Q: The target is a PE domain-containing protein from Nocardia: MPDNRHEPILPIPADLYRQTGRLYDRIIEFRDELNRIRSGHFDLADSPQSLAVDDLGEPIRPIDANSAALDALDKAEDQLGQVERAVDEARRFSGRLKLTDQADQQREGRLARQRRTERTR

The starting nanobody, numbered sequentially, is: EVQLVESGGGLVQPGGSLRLSCAASGFDFRVYAMAWFRQAPGKEREGVSGIRTHNGKTYYADSVKGRFTISSDNAKNTVYLQMNSLRPEDTAVYYCARGYSLFSVASGFTGNVYWGKGTLVTVSS

A model of the two together, with the target as the first chain:
């Protein structure tokens, strides 16, 4: 049975479910940060005389550059919404998974052997 | 703190009209999408209409298109839902909602939507 000695220890499905829960929370944090950035661009839009554009690219008025940035950020917000929904959908299925009793016993045995190996020094 | 206060619900006969209002405070009104959802007894909450306040882009559920109009007064941080040609199946508690984008109301995905307490609309003869 040499192959069994080298097989990786399986993750517990509940741990992956919790990990995707933390990922979901980070997506919400990204959406909150995006909205703070958008708020700043709205403030800039209210003060167009305060803006200038560098000369390194195609000419563009400062108000048009600010509007283009806001349009792009609107798209980012919509895309993050789709990502959030996809992660939520994945969690609906991930939350139903568990290891079989046999797989769980095999996993516990491998962990016990690993702990003994680490202590022999 | 975020506050959403609905008003304008009531009892109306079929074919009648109502205008709902939602006064919003505690956040940058320009940043979020504002929406109306409704929930009839024994049914799931469903999206009705939404508006992206900074550019006026709107969404309407097929069941209300042509009858309902969403609008905002950004100076007052207020969203309105004008409901015309009301039908008995429009009977529901109507909730004002704040979402990150129109995606919430269009898709029915309501993660991280902030909800008002709701206002009851009853359409009956």
């Amino acid at each position: 049975m040499p192959d069994n000695r080298h097989e990786p220890i399986l993750p517990i499905p509940a741990d992956l479910y919790r990990q995707t829960g933390r990922l979901y929370d980070r997506i919400i944090e990204f959406r909150d940060e995006l909205n703070r950035i958008r708020s700043g661009h709205f403030d800039l839009a209210d003060s167009p005389q305060s803006l200038a554009v560098d000369d390194l690219g195609e000419p563009i008025r400062p108000i048009d550059a600010n509007s283009a940035a806001l349009d792009a950020l609107d798209k980012a917000e919509d895309q993050l919404g789709q990502v959030e929904r996809a992660v939520d959908e994945a969690r609906r299925f991930s939350g139903r998974l568990k290891l079989t009793d046999q797989a769980d016993q095999q996993r516990e045995g491998r962990l016990a052997r690993q702990r003994r190996t680490e202590r022999t020094r | 703190e975020v506050q959403l206060v609905e008003s304008g619900g009531g009892l109306v006969q079929p074919g009648g009209s109502l205008r709902l209002s939602c006064a919003a405070s505690g956040f940058d009104f320009r940043v979020y999408a504002m929406a109306w959802f409704r929930q009839a007894p024994g049914k799931e909450r469903e999206g009705v209409s939404g508006i992206r306040t900074h550019n006026g882009k709107t969404y309407y559920a097929d069941s209300v298109k042509g009858r309902f109009t969403i609008s905002s007064d950004n100076a007052k941080n207020t969203v309105y839902l004008q409901m015309n040609s009301l039908r008995p199946e429009d009977t529901a508690v109507y909730y004002c909602a704040r979402g990150y984008s129109l995606f919430s109301v269009a898709s029915g995905f309501t993660g991280n939507v902030y909800w008002g307490k709701g206002t009851l609309v009853t359409v009956s003869s």

All structures and shifts in binding are computed predictions, unconfirmed by measurement.

What does the first trial, p.Ser101Asp/p.Phe109Tyr in the binder's CDR3 loop, do?

A: It is predicted to improve binding greatly, and both changes are kept. Ser101 only grazes the target, whereas Asp101 forms salt bridges with target Arg31 and Arg85. Tyr109 preserves the ring's packing against target Glu84, Arg85 and Asp88, adding hydrogen bonds to Tyr24 and Glu84. Either change, or both, could account for the gain.

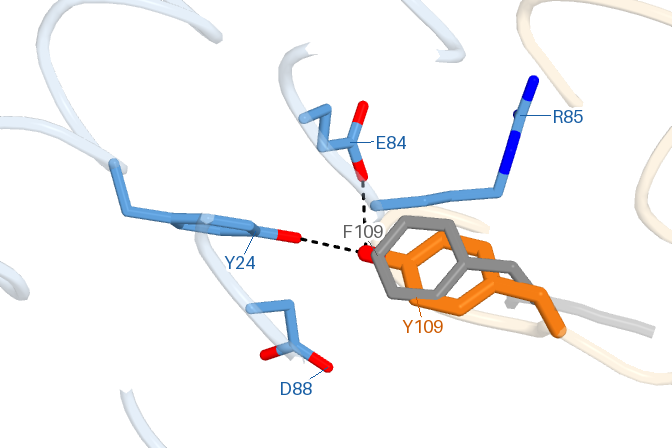
The p.Phe109Tyr change, old side chain gray and new orange, with target Tyr24, Glu84, Arg85 and Asp88 in blue. Only one of the repeated predictions is pictured each time, with dashes for its possible hydrogen bonds; only those that persist from model to model count as bonds in the text.

Q: What about adding p.Ala106Ser/p.Gly111Pro, also in CDR3?

A: This comes out ahead in the prediction and becomes the best design so far. The contacts do not explain why: neither residue at 106 holds a steady contact, and proline, like glycine, merely brushes target Tyr24 and Glu84.

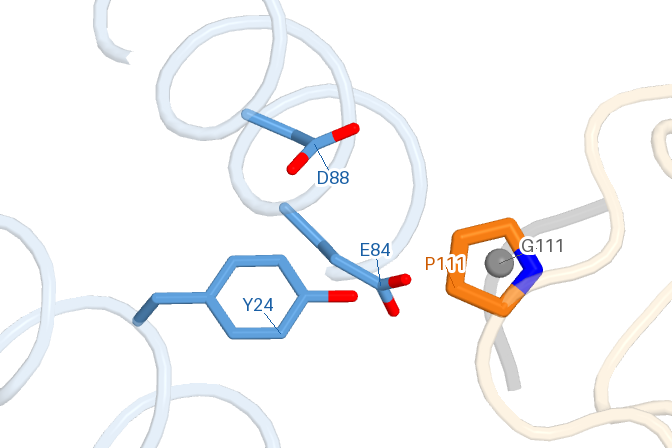
The p.Gly111Pro change near target Tyr24, Glu84 and Asp88.

Q: How does p.Asn55Thr/p.Tyr100Asp, in CDR2 and CDR3, fare?

A: The calculation strongly disfavors it. Position 55 hardly reaches target Asp74 either way. Asp100 gains a salt bridge with target Arg31, but gives up tyrosine's hydrogen bond to Asp32 and sits near negatively charged Glu84. Repulsion and the missing ring may outweigh the new bridge.

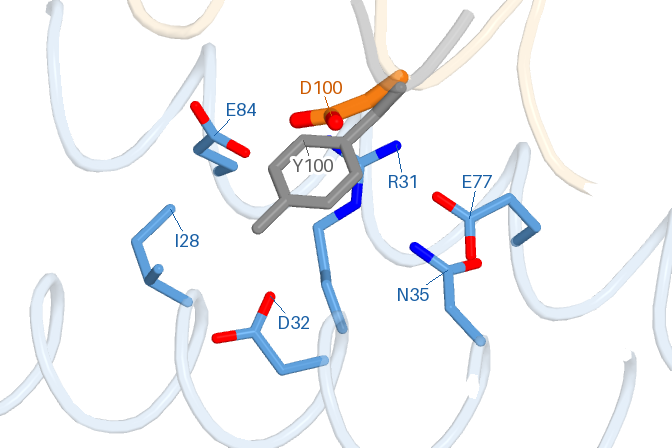
The p.Tyr100Asp change with target Arg31, Asp32 and Glu84.

Q: And p.Asp28Gln/p.Tyr109Trp, in CDR1 and CDR3?

A: That pair is predicted to impair binding. Gln28 keeps the hydrogen bond to target Ser39. Tryptophan packs much as tyrosine does, but the bonds to target Tyr24 and Glu84 disappear, suggesting that the hydroxyl matters. Binder Arg30 and Asp101 also lose their respective salt bridges to target Asp43 and Arg85.

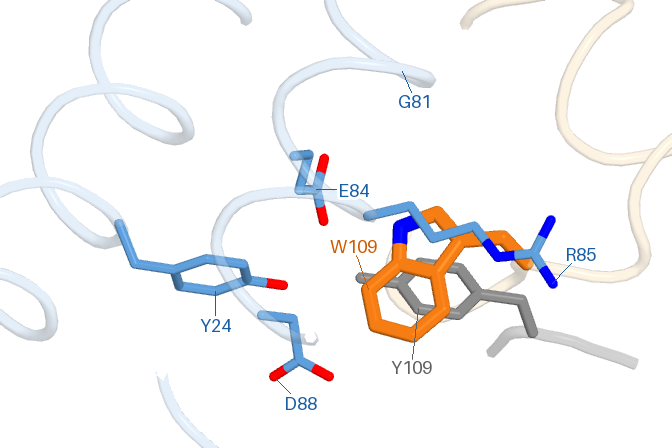
The p.Tyr109Trp change with target Tyr24, Glu84, Arg85 and Asp88.

Q: What happens with p.Asp28Ser/p.Tyr109Leu at the same positions?

A: It comes out far behind in the prediction. Neither new residue holds a steady contact, so the bond from 28 to target Ser39 goes, along with tyrosine's packing and hydrogen bonds. Binder Asn112 also loses its bonds to target Tyr24 and Glu84, suggesting that this stretch of CDR3 loosens.

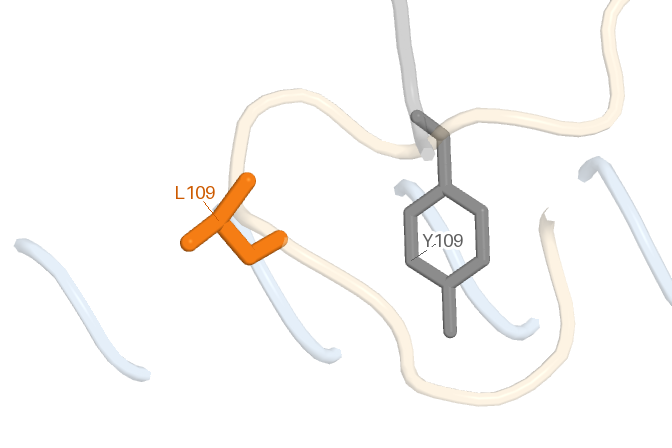
The p.Tyr109Leu change, with the old binder laid onto the new pose and no target residue close enough to draw.

Q: Where does p.Asn55Asp/p.Pro111Arg land?

A: It is favored by the calculation, and both changes join the best design so far. Where proline makes only glancing contact, the long Arg111 rests against target Tyr24 and Asp88, hydrogen-bonding to the first and forming a salt bridge with the second. That plausibly drives the gain, despite nearby target Arg91, since Asp55 puts a like charge beside target Asp74. The trial does not separate the two, however.

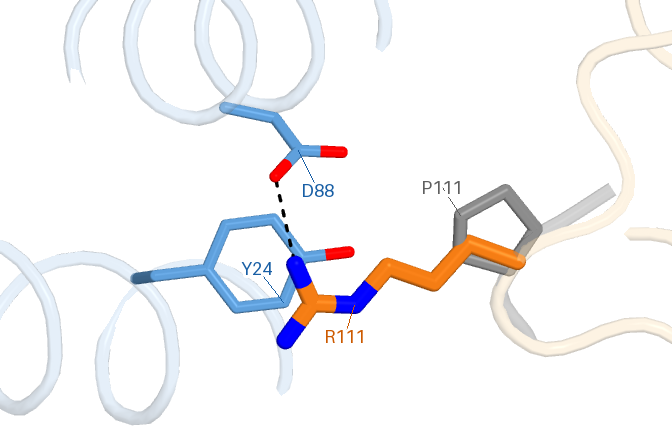
The p.Pro111Arg change with target Tyr24 and Asp88.

Q: What follows from p.Tyr100Ser/p.Asp101Tyr?

A: Binding is predicted to be greatly impaired. Ser100 hydrogen-bonds to target Arg31, but lacks tyrosine's packing there and its bond to Asp32. Tyr101 lies against target Asp78 and, being neutral, cannot replace the salt bridges to Arg31 and Arg85. A ring one position along is apparently no substitute.

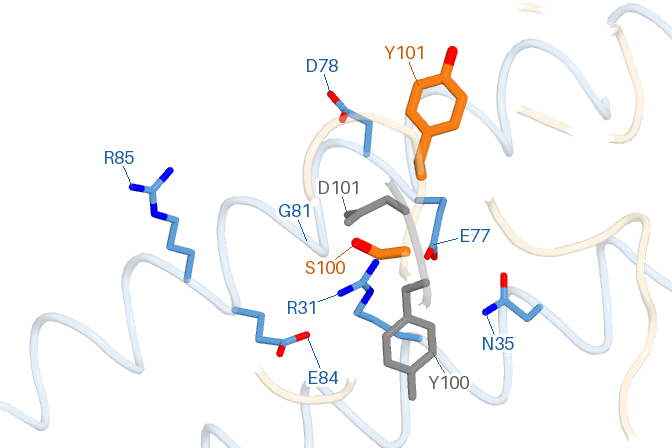
The p.Tyr100Ser/p.Asp101Tyr changes with target Arg31, Asp78 and Arg85.

Q: And from p.Arg30Asn/p.Asp101Ile, in CDR1 and CDR3?

A: This is heavily disfavored by the calculation. The variant cannot be placed reliably on the target, so its contacts are unknown. The likely cost is removing two well-matched charges: binder Arg30 pairs with target Asp43 and Asp46, and binder Asp101 with target Arg31 and Arg85.

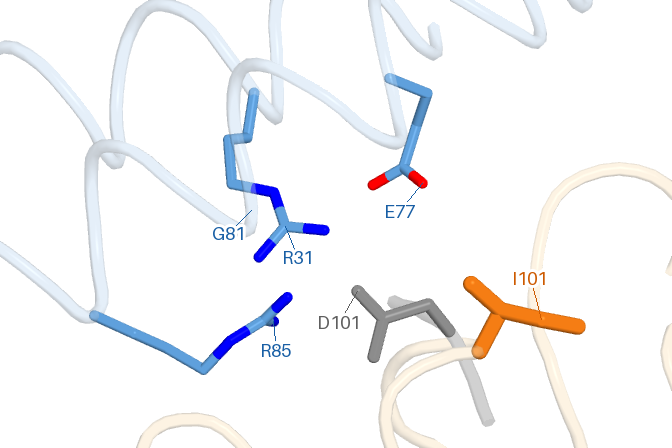
The p.Asp101Ile change, laid onto the earlier design's pose, with target Arg31, Glu77 and Arg85.

Q: How does p.Asp28Lys/p.Tyr109Asn compare?

A: The prediction puts it behind the best design so far. Lys28 touches target Ser39 without aspartate's hydrogen bond. Tyr109, which by now bonds to target Glu84 and Asp88 and lies against Arg85, gives way to an asparagine that scarcely reaches Asp88. A small polar residue seems unable to cover that surface.

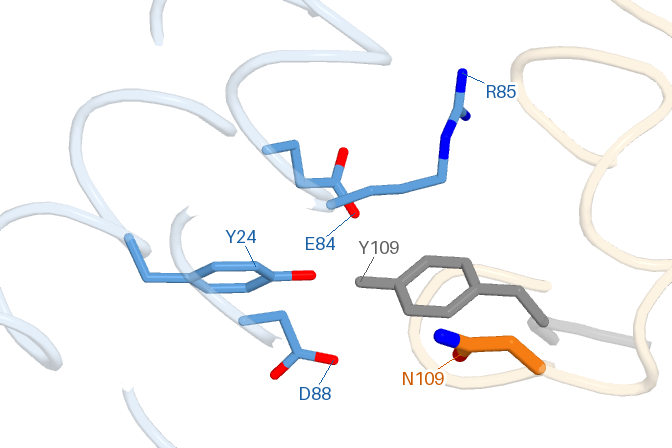
The p.Tyr109Asn change with target Tyr24, Glu84, Arg85 and Asp88.

Q: What about p.Asp28Glu/p.Val31Ile, both in CDR1?

A: The calculation disfavors it. The longer Glu28 loses the hydrogen bond to target Ser39 and approaches the like charge of Asp43. Ile31 still sits against target Asn35 and Phe42 and keeps valine's backbone bond to Arg38, but not the one to Asn35. The loop may have little room for extra length.

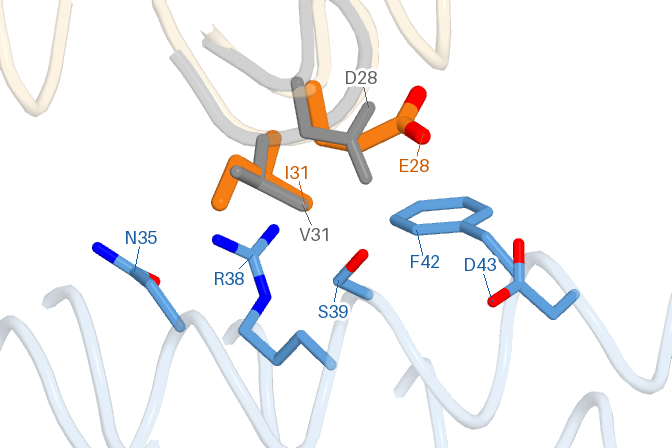
The p.Asp28Glu/p.Val31Ile changes with target Asn35, Ser39, Phe42 and Asp43.

Q: And p.Asp28His/p.Val31Tyr?

A: It falls far behind in the prediction. His28 has no lasting contact to replace the bond to target Ser39. Tyr31 meets target Asn35, Arg36 and Ser39, abandoning valine's contacts with Arg38 and Phe42. Binder Arg30 also comes off target Phe42, so the bulky ring may be displacing CDR1.

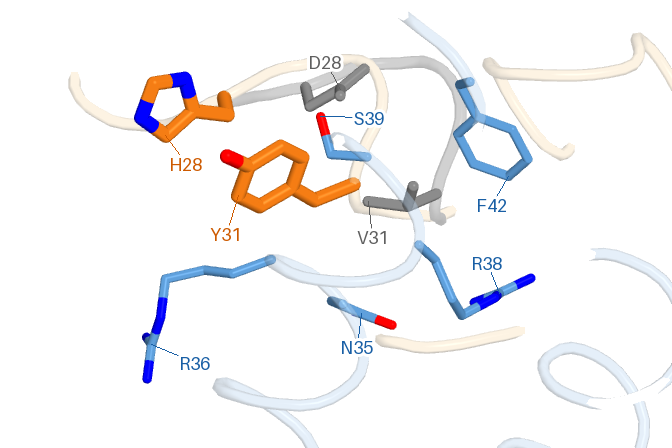
The p.Asp28His/p.Val31Tyr changes with target Asn35, Arg36, Arg38, Ser39 and Phe42.

Q: What does p.Asp28Thr/p.Arg52Gly, in CDR1 and CDR2, do?

A: It is predicted to impair binding severely. Thr28 retains the hydrogen bond to target Ser39, but glycine has no side chain to replace Arg52's salt bridge with target Asp74. That is a plausible cause, although CDR1 loses contacts too, including the bridge from binder Arg30 to target Asp43.

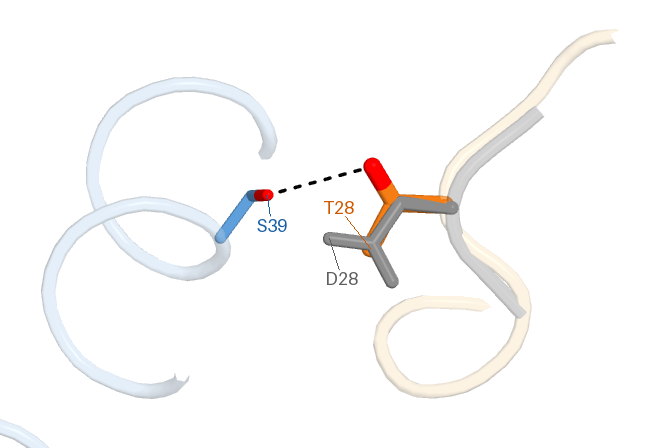
The p.Asp28Thr change beside target Ser39.

Q: How does p.Tyr100Phe/p.Asp101Glu turn out?

A: It comes out behind in the prediction. Phe100 packs against target Ile28 and Arg31 but has no hydroxyl to offer Asp32. Glu101 keeps the bridges to target Arg31 and Arg85, with its charge near Asp78 instead of Glu77. Keeping a ring and an acid seems insufficient, so the hydroxyl or the acid's length may matter.

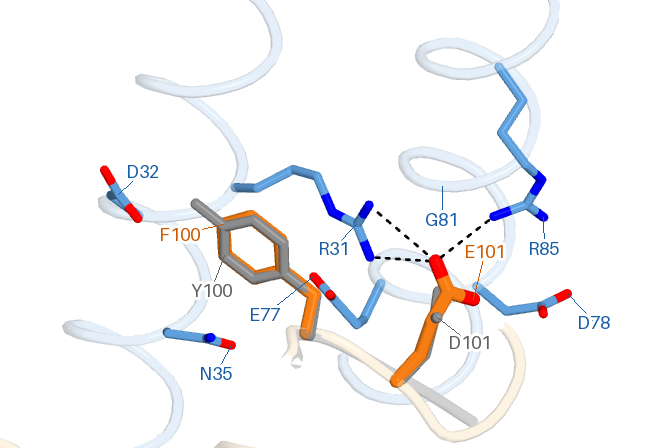
The p.Tyr100Phe/p.Asp101Glu changes with target Arg31, Asp32, Asp78 and Arg85.

Q: What is the result of p.Phe103Pro/p.Tyr109Arg in CDR3?

A: The pair is disfavored by the calculation. Pro103 rests on target Arg85, as phenylalanine does. Arg109 loses tyrosine's contacts and, rather than pairing with target Glu84 or Asp88, ends up near Arg92, which probably repels it.

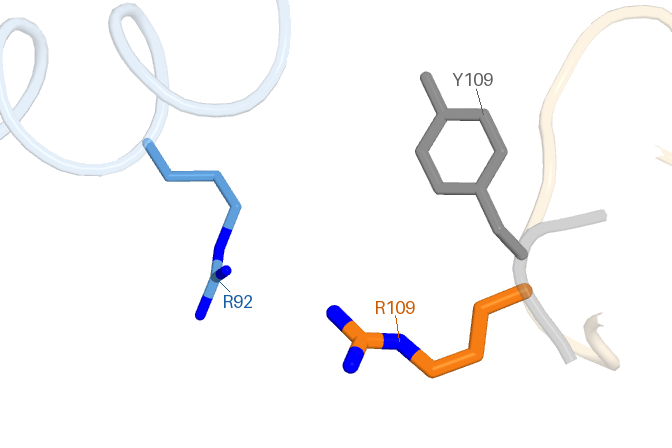
The p.Tyr109Arg change near target Arg92, with the old binder laid onto the new pose.

Q: And of p.Tyr100Trp/p.Tyr109His?

A: These changes are predicted to impair binding. Trp100 spreads over target Arg31, Asp32 and Asn35 without tyrosine's hydrogen bond to Asp32. The smaller His109 only skims target Glu84, Arg85 and Asp88, and binder Arg111 loses its bond to target Tyr24. Aromatic character alone appears not to be enough.

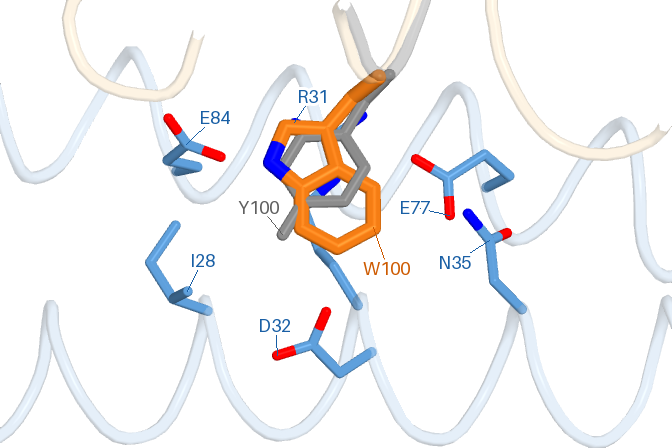
The p.Tyr100Trp change with target Arg31, Asp32 and Asn35.

Q: How about p.Tyr109Phe/p.Arg111Gly?

A: The prediction places it behind. Both positions revert to their starting residues, and neither keeps a steady contact, giving up their bonds to target Tyr24, Glu84 and Asp88. This fits the idea that the hydroxyl and the arginine help anchor CDR3.

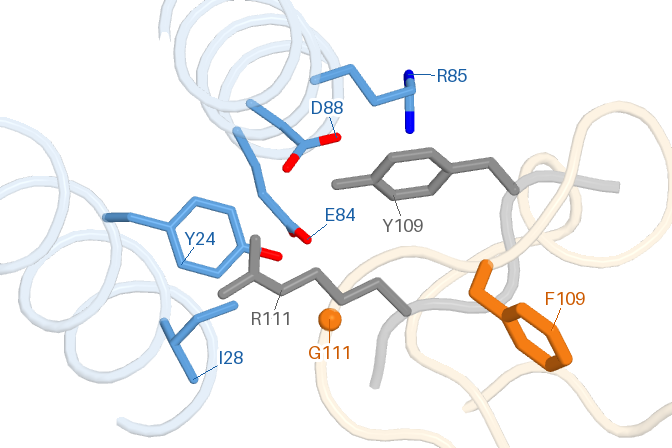
The p.Tyr109Phe/p.Arg111Gly changes with target Tyr24, Glu84, Arg85 and Asp88.

Q: What happens with p.Tyr100Gln/p.Asn112Ser in CDR3?

A: The calculation disfavors it by a wide margin. Gln100 stays against target Arg31 but hydrogen-bonds to Asn35 rather than Asp32, while binder Val31 loses its own backbone bond to that asparagine. The shorter Ser112 keeps the bond to target Glu84 but drops the one to Tyr24. These losses may add up.

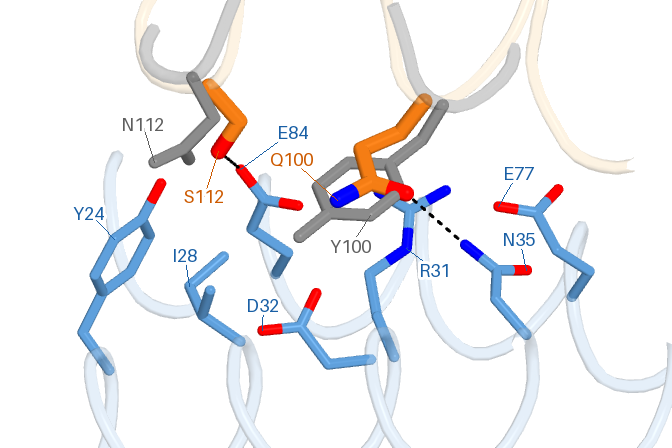
The p.Tyr100Gln/p.Asn112Ser changes with target Tyr24, Arg31, Asp32, Asn35 and Glu84.

Q: Which design is best overall?

A: The one from the sixth trial, which comes out far ahead of the start in the prediction and has a confidently modelled interface. Its net changes are p.Asn55Asp/p.Ser101Asp/p.Ala106Ser/p.Phe109Tyr/p.Gly111Arg.

Its sequence is: EVQLVESGGGLVQPGGSLRLSCAASGFDFRVYAMAWFRQAPGKEREGVSGIRTHDGKTYYADSVKGRFTISSDNAKNTVYLQMNSLRPEDTAVYYCARGYDLFSVSSGYTRNVYWGKGTLVTVSS

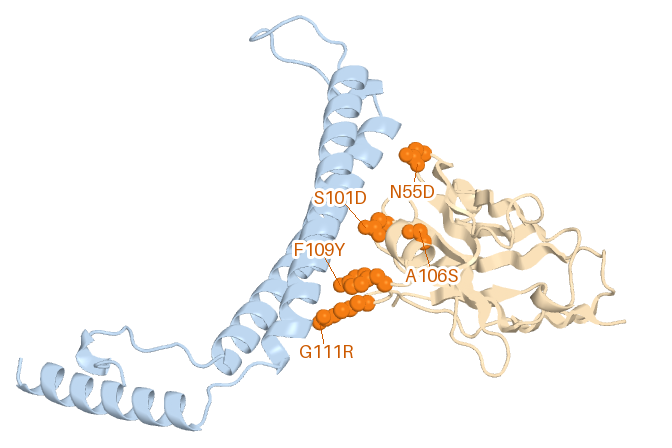
The whole final complex, target pale blue and binder pale orange, with side chains that differ from the start as orange spheres.

Q: So what does this target want from a binder?

A: The predictions favor matched charges and hydrogen-bonding rings along its helices, though paired changes leave each residue's share an inference.

In CDR3, they favor tyrosine at 100 for target Arg31 and Asp32, and aspartate at 101 between target Arg31 and Arg85. Binder Tyr109, Arg111 and Asn112 together engage the target patch of Tyr24, Glu84 and Asp88.

In CDR1, they favor a short acid at 28 for target Ser39, arginine at 30 for target Asp43 and Asp46, and a compact valine at 31 against target Asn35, Arg38 and Phe42. In CDR2, Arg52 supplies the positive charge for target Asp74.

The predictions argue against removing those salt bridges, enlarging binder position 31, or replacing Tyr100 or Tyr109, even with another aromatic residue.